User: My target is the SIS domain of Xylella fastidiosa glutamine--fructose-6-phosphate aminotransferase: AESVFRGITGIQILACGTSYYAGLTARYWIEAIAGLPCQVEIASEYRYRKAYVNPQHLVVTISQSGETLDTLEALKYAKALGHRHTLSICNAPDSAIPRISELICYTRAGPEIGVASTKAFTTQLVVLFQLAVALGVLRGA

My starting nanobody is: QLQLQESGPGLVKPSETLSLTCTVSGGSINLAIYLWSWIRQPPGKGLEWIGHIGFLGITEYNPSLENRVTISVDTSKNQFSLKLSSVTAADTAVYYCARDMFFGRKDDLFPYRGQGTLVTVSS

Co-folded model of the target and the binder:
């Protein structure tokens, strides 16, 4: 993840519903803390328009189930347009959206030990804030 | 190159507090993308996650241990520590410190842990 975060030049957030509003909050943090351009779009609208493409922008999807069809199809569309780097933030890391993502939110404590407990611990806003801080630290020190 | 080294007493009496320190070299403990974890392996058993601490000071502990566990960080010494209170013979294990990540590739293993230190709880 470190090399991806050091190399990207912007963020494209795709989400629906309450996850979209979490993304709007995160845009403020990403711009202020990390100094990166950040666009937040409703996934159902993104997949039906001629979207701007920068292959060095990180596409971030936010979902609870990892099975939200509009978000999954928007992610597939972004990848088809040429985006190279993707990150999935969701509560079900073995679901459809994380399965086609390069990066996911999880712990590395091992399969029998940590995944369930860390999943119950985090919320979308906490994870998004940690992302903004990590980007700021890795890019600006 | 990142290295983690566990230190502390190898023998602890029952009912006392087990105290271990992990010294991190070759990298900063204060990087926001990492979690700093304690793991143990009792003799003949699998690995058991004890807990972790992140950049924001957020801790999470194994529910079976949480009333006895404290994990803390000392950024000035680039160290994090474990205190496990009221130990019994069941707490005898090899204890490891490790670095985890919030964000990672789906199939990555966690190769960054120390060599481990055996702690025996005995009278």
């Amino acid at each position: 993840a470190e090399s991806v975060f050091r190399g990207i030049t912007g963020i494209q957030i795709l989400a629906c519903g309450t996850s979209y509003y979490a993304g709007l909050t995160a845009r403020y943090w990403i711009e202020a803390i990390a100094g990166l351009p950040c666009q937040v779009e409703i996934a159902s609208e993104y997949r039906y328009r001629k979207a701007y493409v920068n292959p060095q922008h990180l596409v971030v999807t936010i979902s609870q189930s990892g099975e939200t069809l509009d978000t999954l199809e928007a992610l597939k569309y972004a990848k088809a347009l040429g985006h190279r780097h993707t990150l999935s933030i969701c509560n079900a890391p073995d679901s459809a959206i994380p399965r086609i993502s390069e990066l996911i939110c999880y712990t590395r404590a091992g399969p029998e030990i940590g995944v369930a407990s860390t999943k119950a611990f985090t919320t979308q806003l906490v994870v998004l804030f940690q992302l903004a801080v990590a980007l700021g630290v890795l890019r600006g020190a | 190159q990142l290295q983690l080294q566990e230190s502390g007493p190898g023998l602890v009496k029952p009912s006392e507090t087990l105290s271990l320190t992990c010294t991190v070299s070759g990298g900063s403990i204060n990087l926001a993308i990492y979690l700093w974890s304690w793991i143990r392996q009792p003799p003949g058993k699998g690995l058991e996650w004890i807990g972790h601490i992140g950049f924001l000071g957020i801790t999470e502990y194994n529910p079976s241990l949480e009333n006895r566990v404290t994990i803390s960080v000392d950024t000035s010494k680039n160290q994090f520590s474990l205190k496990l209170s009221s130990v019994t013979a069941a707490d005898t294990a090899v204890y490891y410190c490790a670095r985890d990540m919030f964000f990672g590739r789906k199939d990555d293993l966690f190769p960054y842990r120390g060599q481990g230190t055996l702690v025996t709880v005995s009278s």

What is the site like?

Expert: The target offers a largely hydrophobic helical surface, including Phe5, Val133, Ala134 and Leu138, a strand carrying Ile104 and Cys105, and loops bearing acidic Asp94 and Glu102. Structures and outcomes are computed rather than measured, with each effect drawn from comparing predicted interfaces. Numbering is sequential along each chain, and all substitutions are in the binder.

User: Does Lys106Gln with Phe110Leu, both in CDR3, weaken the interaction?

Expert: The starting design has no reliable placement on the target, so its contacts are unknown. The predicted interaction is essentially unaffected, and placement stays uncertain.

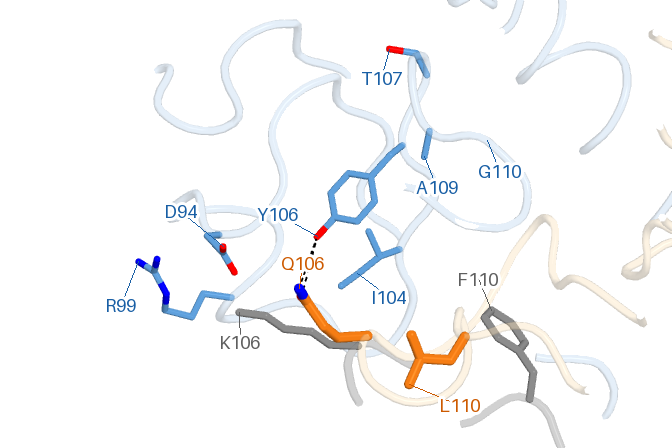
Lys106Gln and Phe110Leu, old side chains gray and new ones orange, near target Asp94, Ile104 and Tyr106 in blue. Only one of the repeated predictions is pictured each time, with dashes for its possible hydrogen bonds; a bond that most other predictions lack is treated as absent in the text.

User: Briefly, how does Leu35Ser in CDR1 with Glu60Tyr in CDR2 change binding?

Expert: It leaves predicted binding as is, with no trustworthy contacts to interpret.

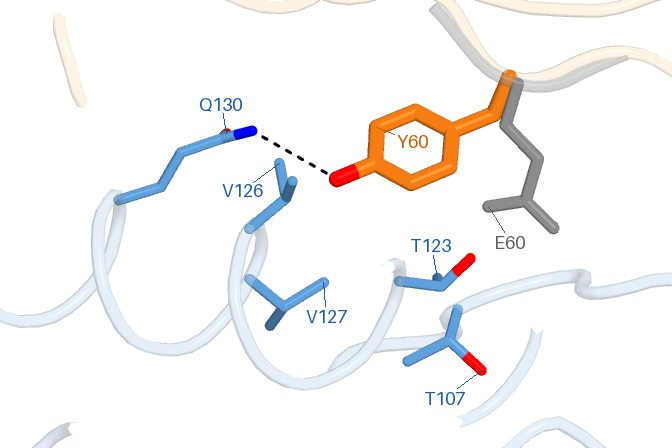
Glu60Tyr near target Thr107, Thr123 and Val126, with the old binder laid onto the new pose.

User: Is Gly104His, in CDR3, likely to gain or lose affinity?

Expert: Likely neither; predicted affinity holds. Adding a side chain here leaves the docking unresolved.

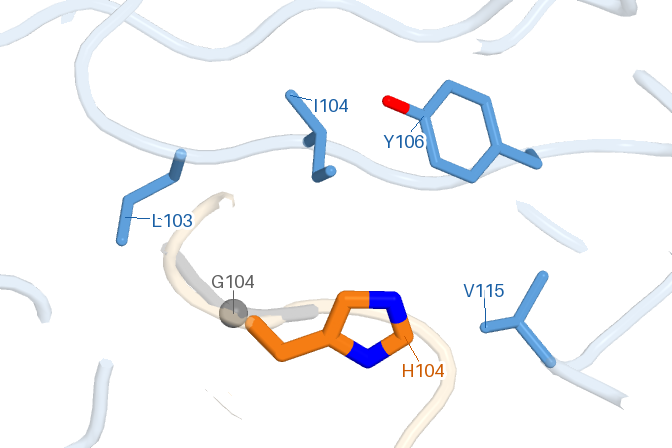
Gly104His near target Leu103, Ile104 and Tyr106.

User: I only have budget for improvements. Does Ile58Tyr, in CDR2, qualify?

Expert: It doesn't; modelled binding is flat, and the aromatic ring has no dependable partner.

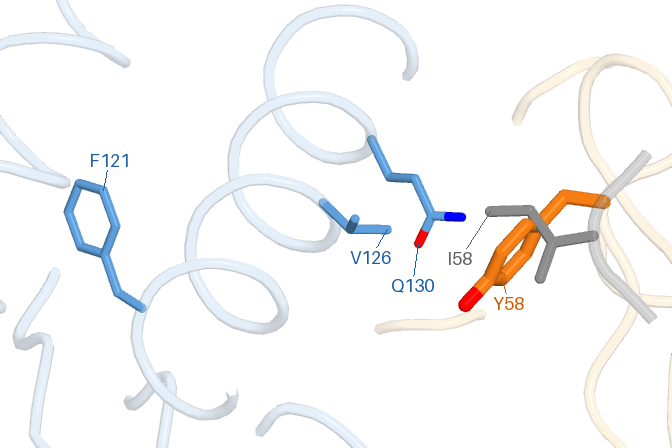
Ile58Tyr near target Phe121, Val126 and Gln130.

User: How do Phe55Asn in CDR2 and Arg105Asn in CDR3 together affect the favourability of binding?

Expert: It is predicted to be unaffected. A ring and a charge are removed, but the binder's position remains unclear.

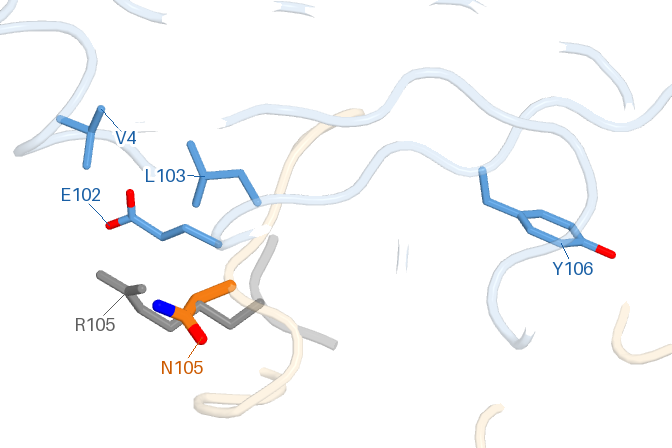
Arg105Asn near target Glu102 and Leu103.

User: Does Lys106Glu weaken the interaction?

Expert: No, the computed interaction is much the same despite the charge reversal, still without a settled pose.

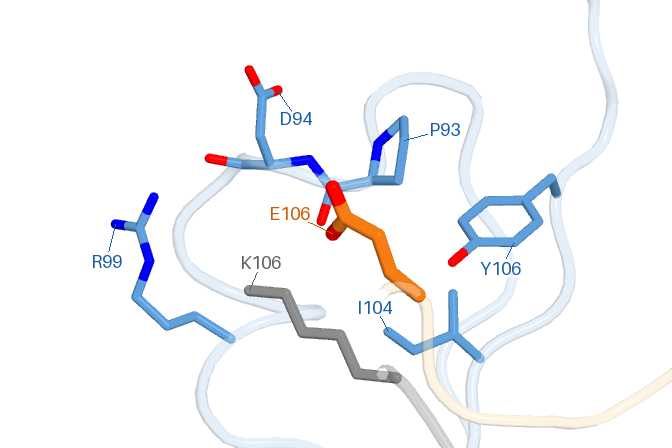
Lys106Glu near target Pro93, Asp94 and Arg99.

User: What does Leu56Val in CDR2 with Asp100Glu in CDR3 do?

Expert: These conservative substitutions leave expected binding unchanged and the docking uncertain. The start remains the best design so far.

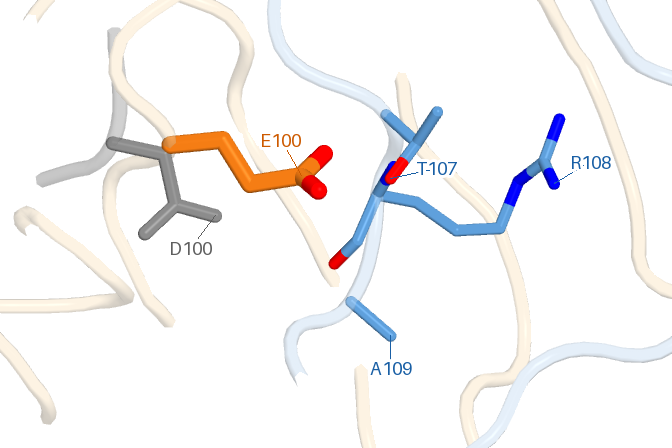
Asp100Glu near target Thr107, Arg108 and Ala109.

User: Would Glu60Asn with Lys106Arg gain or lose affinity?

Expert: Neither old residue has assignable contacts. The pair is predicted to gain affinity and becomes the best design so far. Binder Arg106 forms a salt bridge with target Asp94, hydrogen-bonds to the Pro93 backbone and lies against Arg99 and Ile104. Binder Asn60 makes no consistent contact. Lysine is positive too, so arginine's broad, hydrogen-bonding guanidinium group may matter beyond charge, though this round cannot separate the two substitutions.

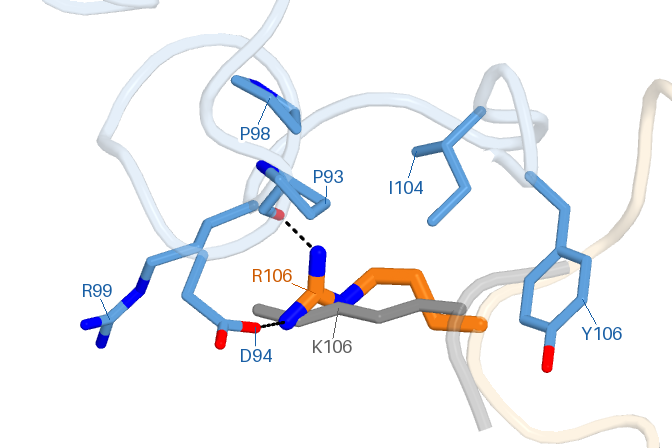
Lys106Arg near target Pro93, Asp94, Arg99 and Ile104.

User: On that design, does Phe55Gln merit my budget?

Expert: Binder Phe55 rests against target Phe129 and Gln130. The substitution doesn't qualify; predicted binding is flat. The pose becomes uncertain, and phenylalanine stays.

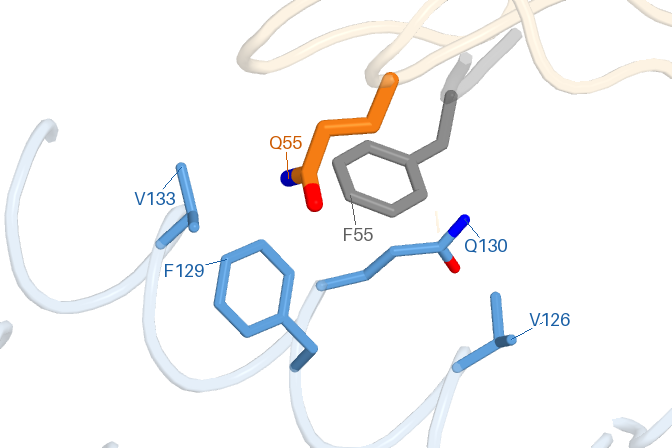
Phe55Gln near target Phe129, Gln130 and Val133.

User: How favourable is binding with Phe55Thr and Gly104Val?

Expert: Binder Phe55 has those same contacts, while Gly104 makes a backbone-to-backbone hydrogen bond with target Ile104. Predicted favourability probably goes down, so neither is kept. With no reliable pose, contacts cannot explain why.

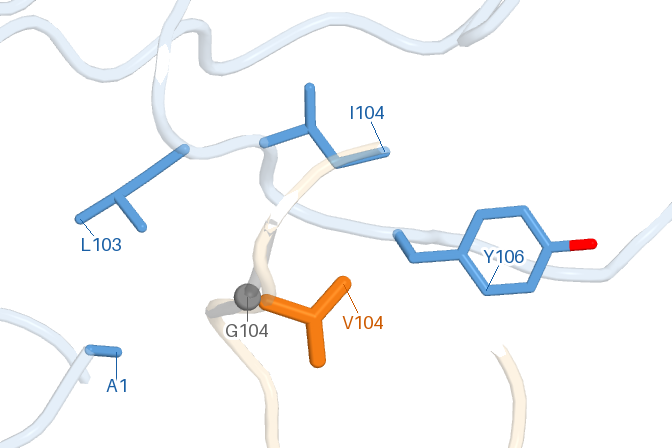
Gly104Val near target Leu103, Ile104 and Tyr106.

User: Does Ile33Phe in CDR1 with Phe103Val in CDR3 weaken the interaction?

Expert: Binder Ile33 touches target Ala134, Val137 and Leu138; binder Phe103 touches target Phe5, Leu87, Cys105, Val127, Gln130 and Leu131. No, the predicted interaction tightens, and both carry forward.

The new Phe33 meets target Glu2, Phe5, Ala134 and Leu138, while Val103 retains target Phe5 and Cys105. The binder shifts, bringing its Ala32, Leu56 and Ile58 onto target Ala134, Val133 and Gln130 respectively, while its Tyr34 leaves target Glu2 and its Phe55 leaves target Phe129. Moving bulk from CDR3 to CDR1 may seat it better against the helices.

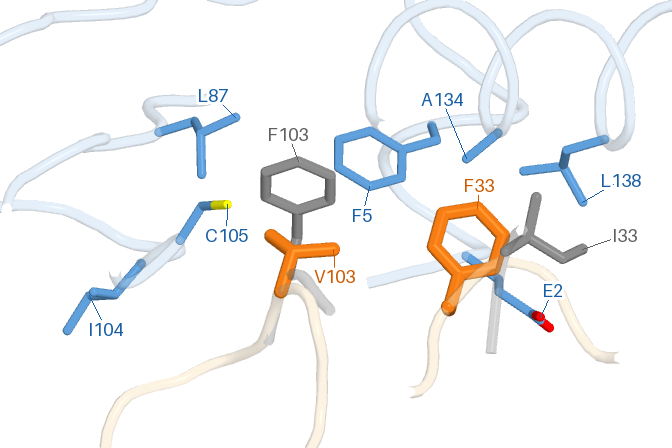
Phe103Val and Ile33Phe near target Phe5, Cys105, Ala134 and Leu138.

User: How does Ile58Gln with Phe102Tyr change binding?

Expert: Binder Ile58 contacts target Gln130, and CDR3's Phe102 contacts target Cys105, Val127, Gln130 and Leu131. The pair erodes predicted binding and is dropped. Gln58 only grazes target Gln130, while Tyr102 moves to target Ile104 and Tyr106, bonding backbone to backbone with the latter. The shifted binder gains some helix contacts but loses others with target Val133 and Arg108. Added polarity may suit these packing positions poorly, though either substitution could be responsible.

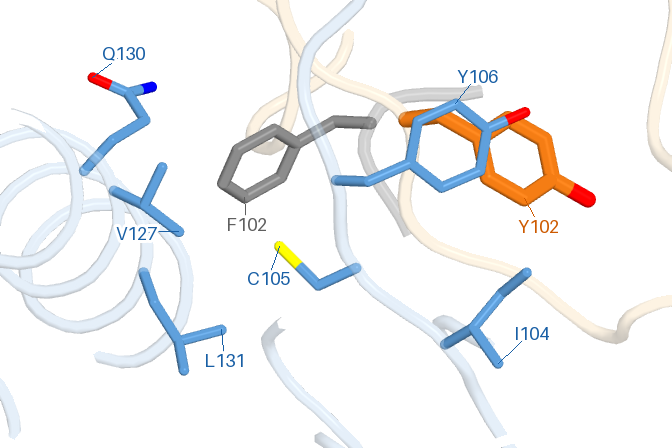
Phe102Tyr near target Ile104, Tyr106 and Gln130.

User: Is Phe33Met likely to gain or lose affinity?

Expert: Binder Phe33 spans target Glu2, Phe5, Ala134 and Leu138. The variant is predicted to lose affinity, so phenylalanine stays. Methionine reaches only target Ala134, and binder Ala32, Leu56 and Ile58 lose their recently acquired packing, although other contacts form. A broad, rigid ring seems to bridge the helices better than a flexible chain.

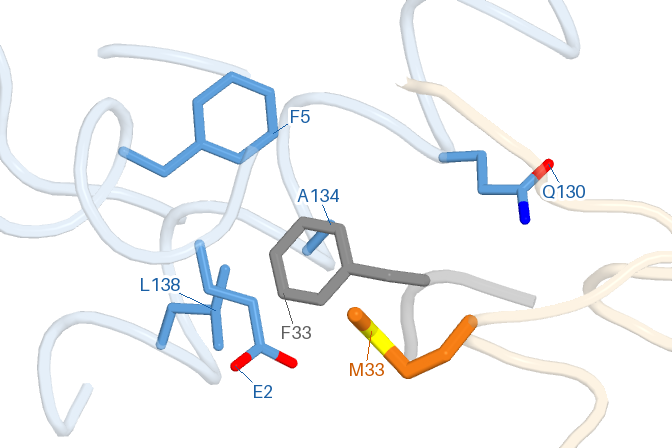
Phe33Met near target Glu2, Phe5, Ala134 and Leu138.

User: Does Gly104Ile with Arg105Tyr qualify for my budget?

Expert: Binder Gly104 bonds to the target strand's backbone, and Arg105 forms a salt bridge with target Glu102. The pair doesn't qualify; predicted binding goes down. The new isoleucine keeps the backbone bond and touches target Ile104 and Tyr106. The new tyrosine hydrogen-bonds to the target's Ala1 backbone and contacts its Glu102 and Leu103. Losing the salt bridge may outweigh that packing, but bulk at binder position 104 could also contribute.

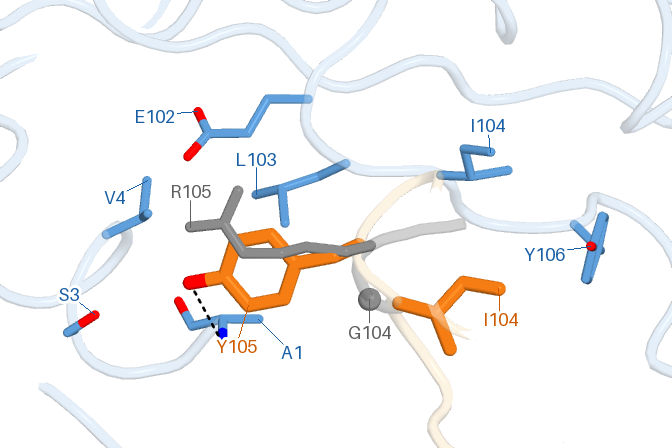
Arg105Tyr and Gly104Ile near target Ala1, Glu102, Ile104 and Tyr106.

User: How does Val103Phe with Gly104Val affect thermodynamic favourability?

Expert: Binder Val103 sits against target Phe5 and Cys105, beside Gly104's backbone bond. Computed favourability goes down, and neither is kept. Phe103 adds target Leu87 and Leu131, and Val104 preserves the bond, but binder Phe102 and Arg105 lose their packing against target Leu131 and Glu102. Binder Glu66 also approaches the like-charged target Glu112. Together, the larger side chains may crowd CDR3.

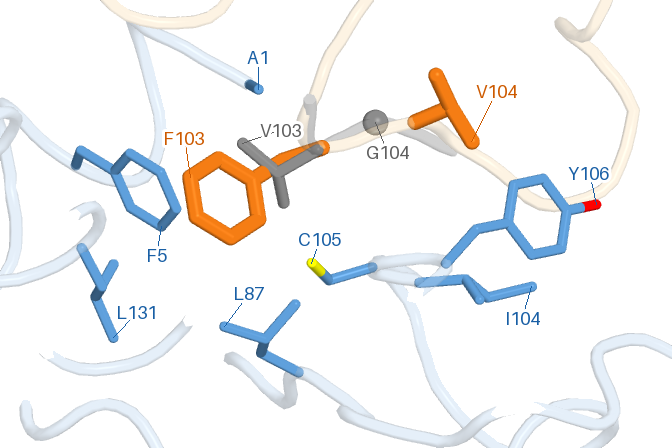
Val103Phe and Gly104Val near target Phe5, Leu87, Ile104 and Cys105.

User: Does Phe102Leu weaken the interaction?

Expert: Binder Phe102 lies against target Cys105, Val127, Gln130 and Leu131. No, the modelled interaction tightens, making this the best design so far. Leucine keeps only target Gln130, so contacts alone don't explain the gain. A smaller nonpolar side chain may fit more easily than a ring.

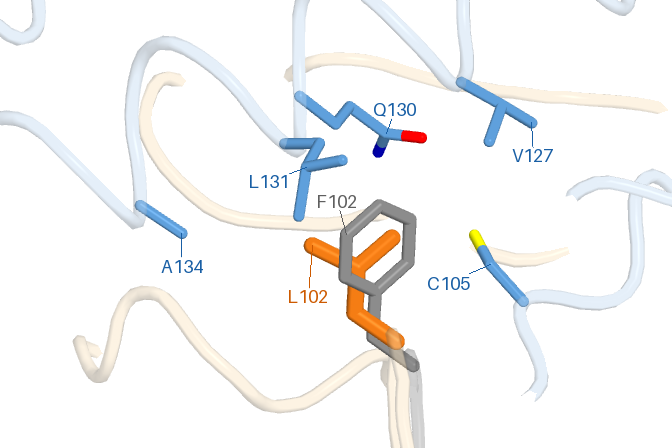
Phe102Leu near target Cys105, Val127, Gln130 and Leu131.

User: Explain how Ala32Tyr in CDR1 with Arg106Tyr changes binding.

Expert: Binder Ala32 touches target Ala134 and Val137. Binder Arg106 pairs with target Asp94, bonds to the Pro93 and Pro98 backbones and rests on Arg99 and Ile104. The substitutions sharply erode predicted binding and are dropped. Binder Tyr32 reaches target Glu2, Val137 and Leu138. Binder Tyr106 hydrogen-bonds to target Asp94 and still touches Ile104, but the salt bridge and both backbone bonds vanish, as does a salt bridge between binder Glu66 and target Lys119. Those losses are a plausible cause, though bulk at position 32 may share the blame.

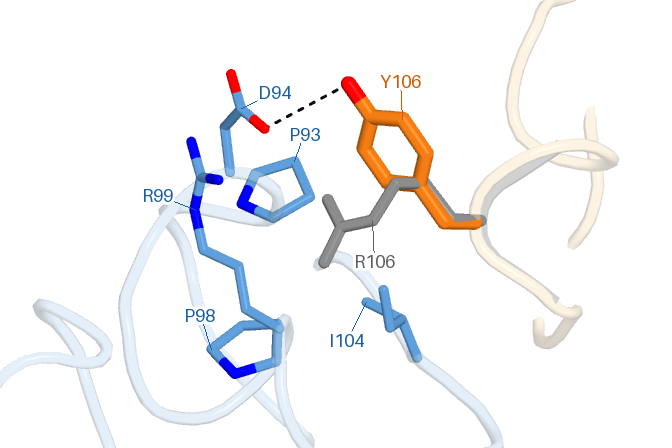
Arg106Tyr near target Pro93, Asp94, Pro98 and Ile104.

User: Which design ranks highest overall?

Expert: The one carrying Ile33Phe, Glu60Asn, Phe102Leu, Phe103Val and Lys106Arg: QLQLQESGPGLVKPSETLSLTCTVSGGSINLAFYLWSWIRQPPGKGLEWIGHIGFLGITNYNPSLENRVTISVDTSKNQFSLKLSSVTAADTAVYYCARDMLVGRRDDLFPYRGQGTLVTVSS

Its predicted binding is far better than the start's, with moderate confidence in the interface.

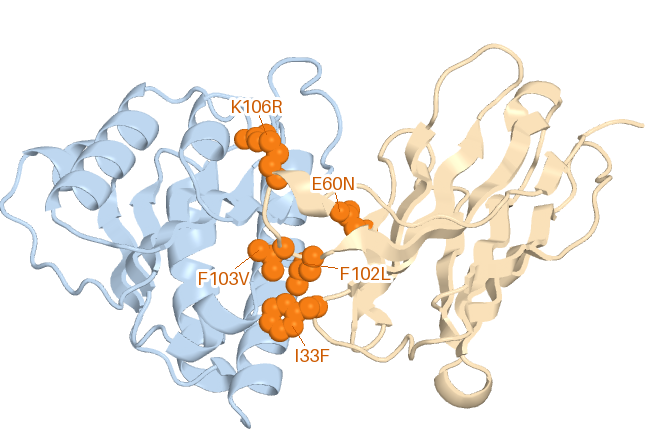
The whole final complex, target pale blue and binder pale orange, with side chains that differ from the start as orange spheres.

User: What does this target want from a binder?

Expert: The predictions favour a CDR3 with arginines at 105 and 106, facing target Glu102 and Asp94, and glycine at 104, bonding to the target strand. They prefer modest aliphatic residues, leucine at 102 and valine at 103, alongside an aromatic Phe33 in CDR1 that bridges the helices.

Binder Ala32, Phe55, Leu56 and Ile58 add nonpolar packing along the target helix from Phe129 to Val137. Binder Asn60 bonds to the target's Thr107 backbone, while framework Trp49 and Glu66 meet target Arg108 and Lys119.

The predictions argue against methionine at 33 and phenylalanine at 102, each tested alone. Less certainly, because the evidence comes from paired substitutions, they disfavour replacing either arginine with tyrosine, adding bulk at 32, 103 or 104, and adding polarity at 58 or 102.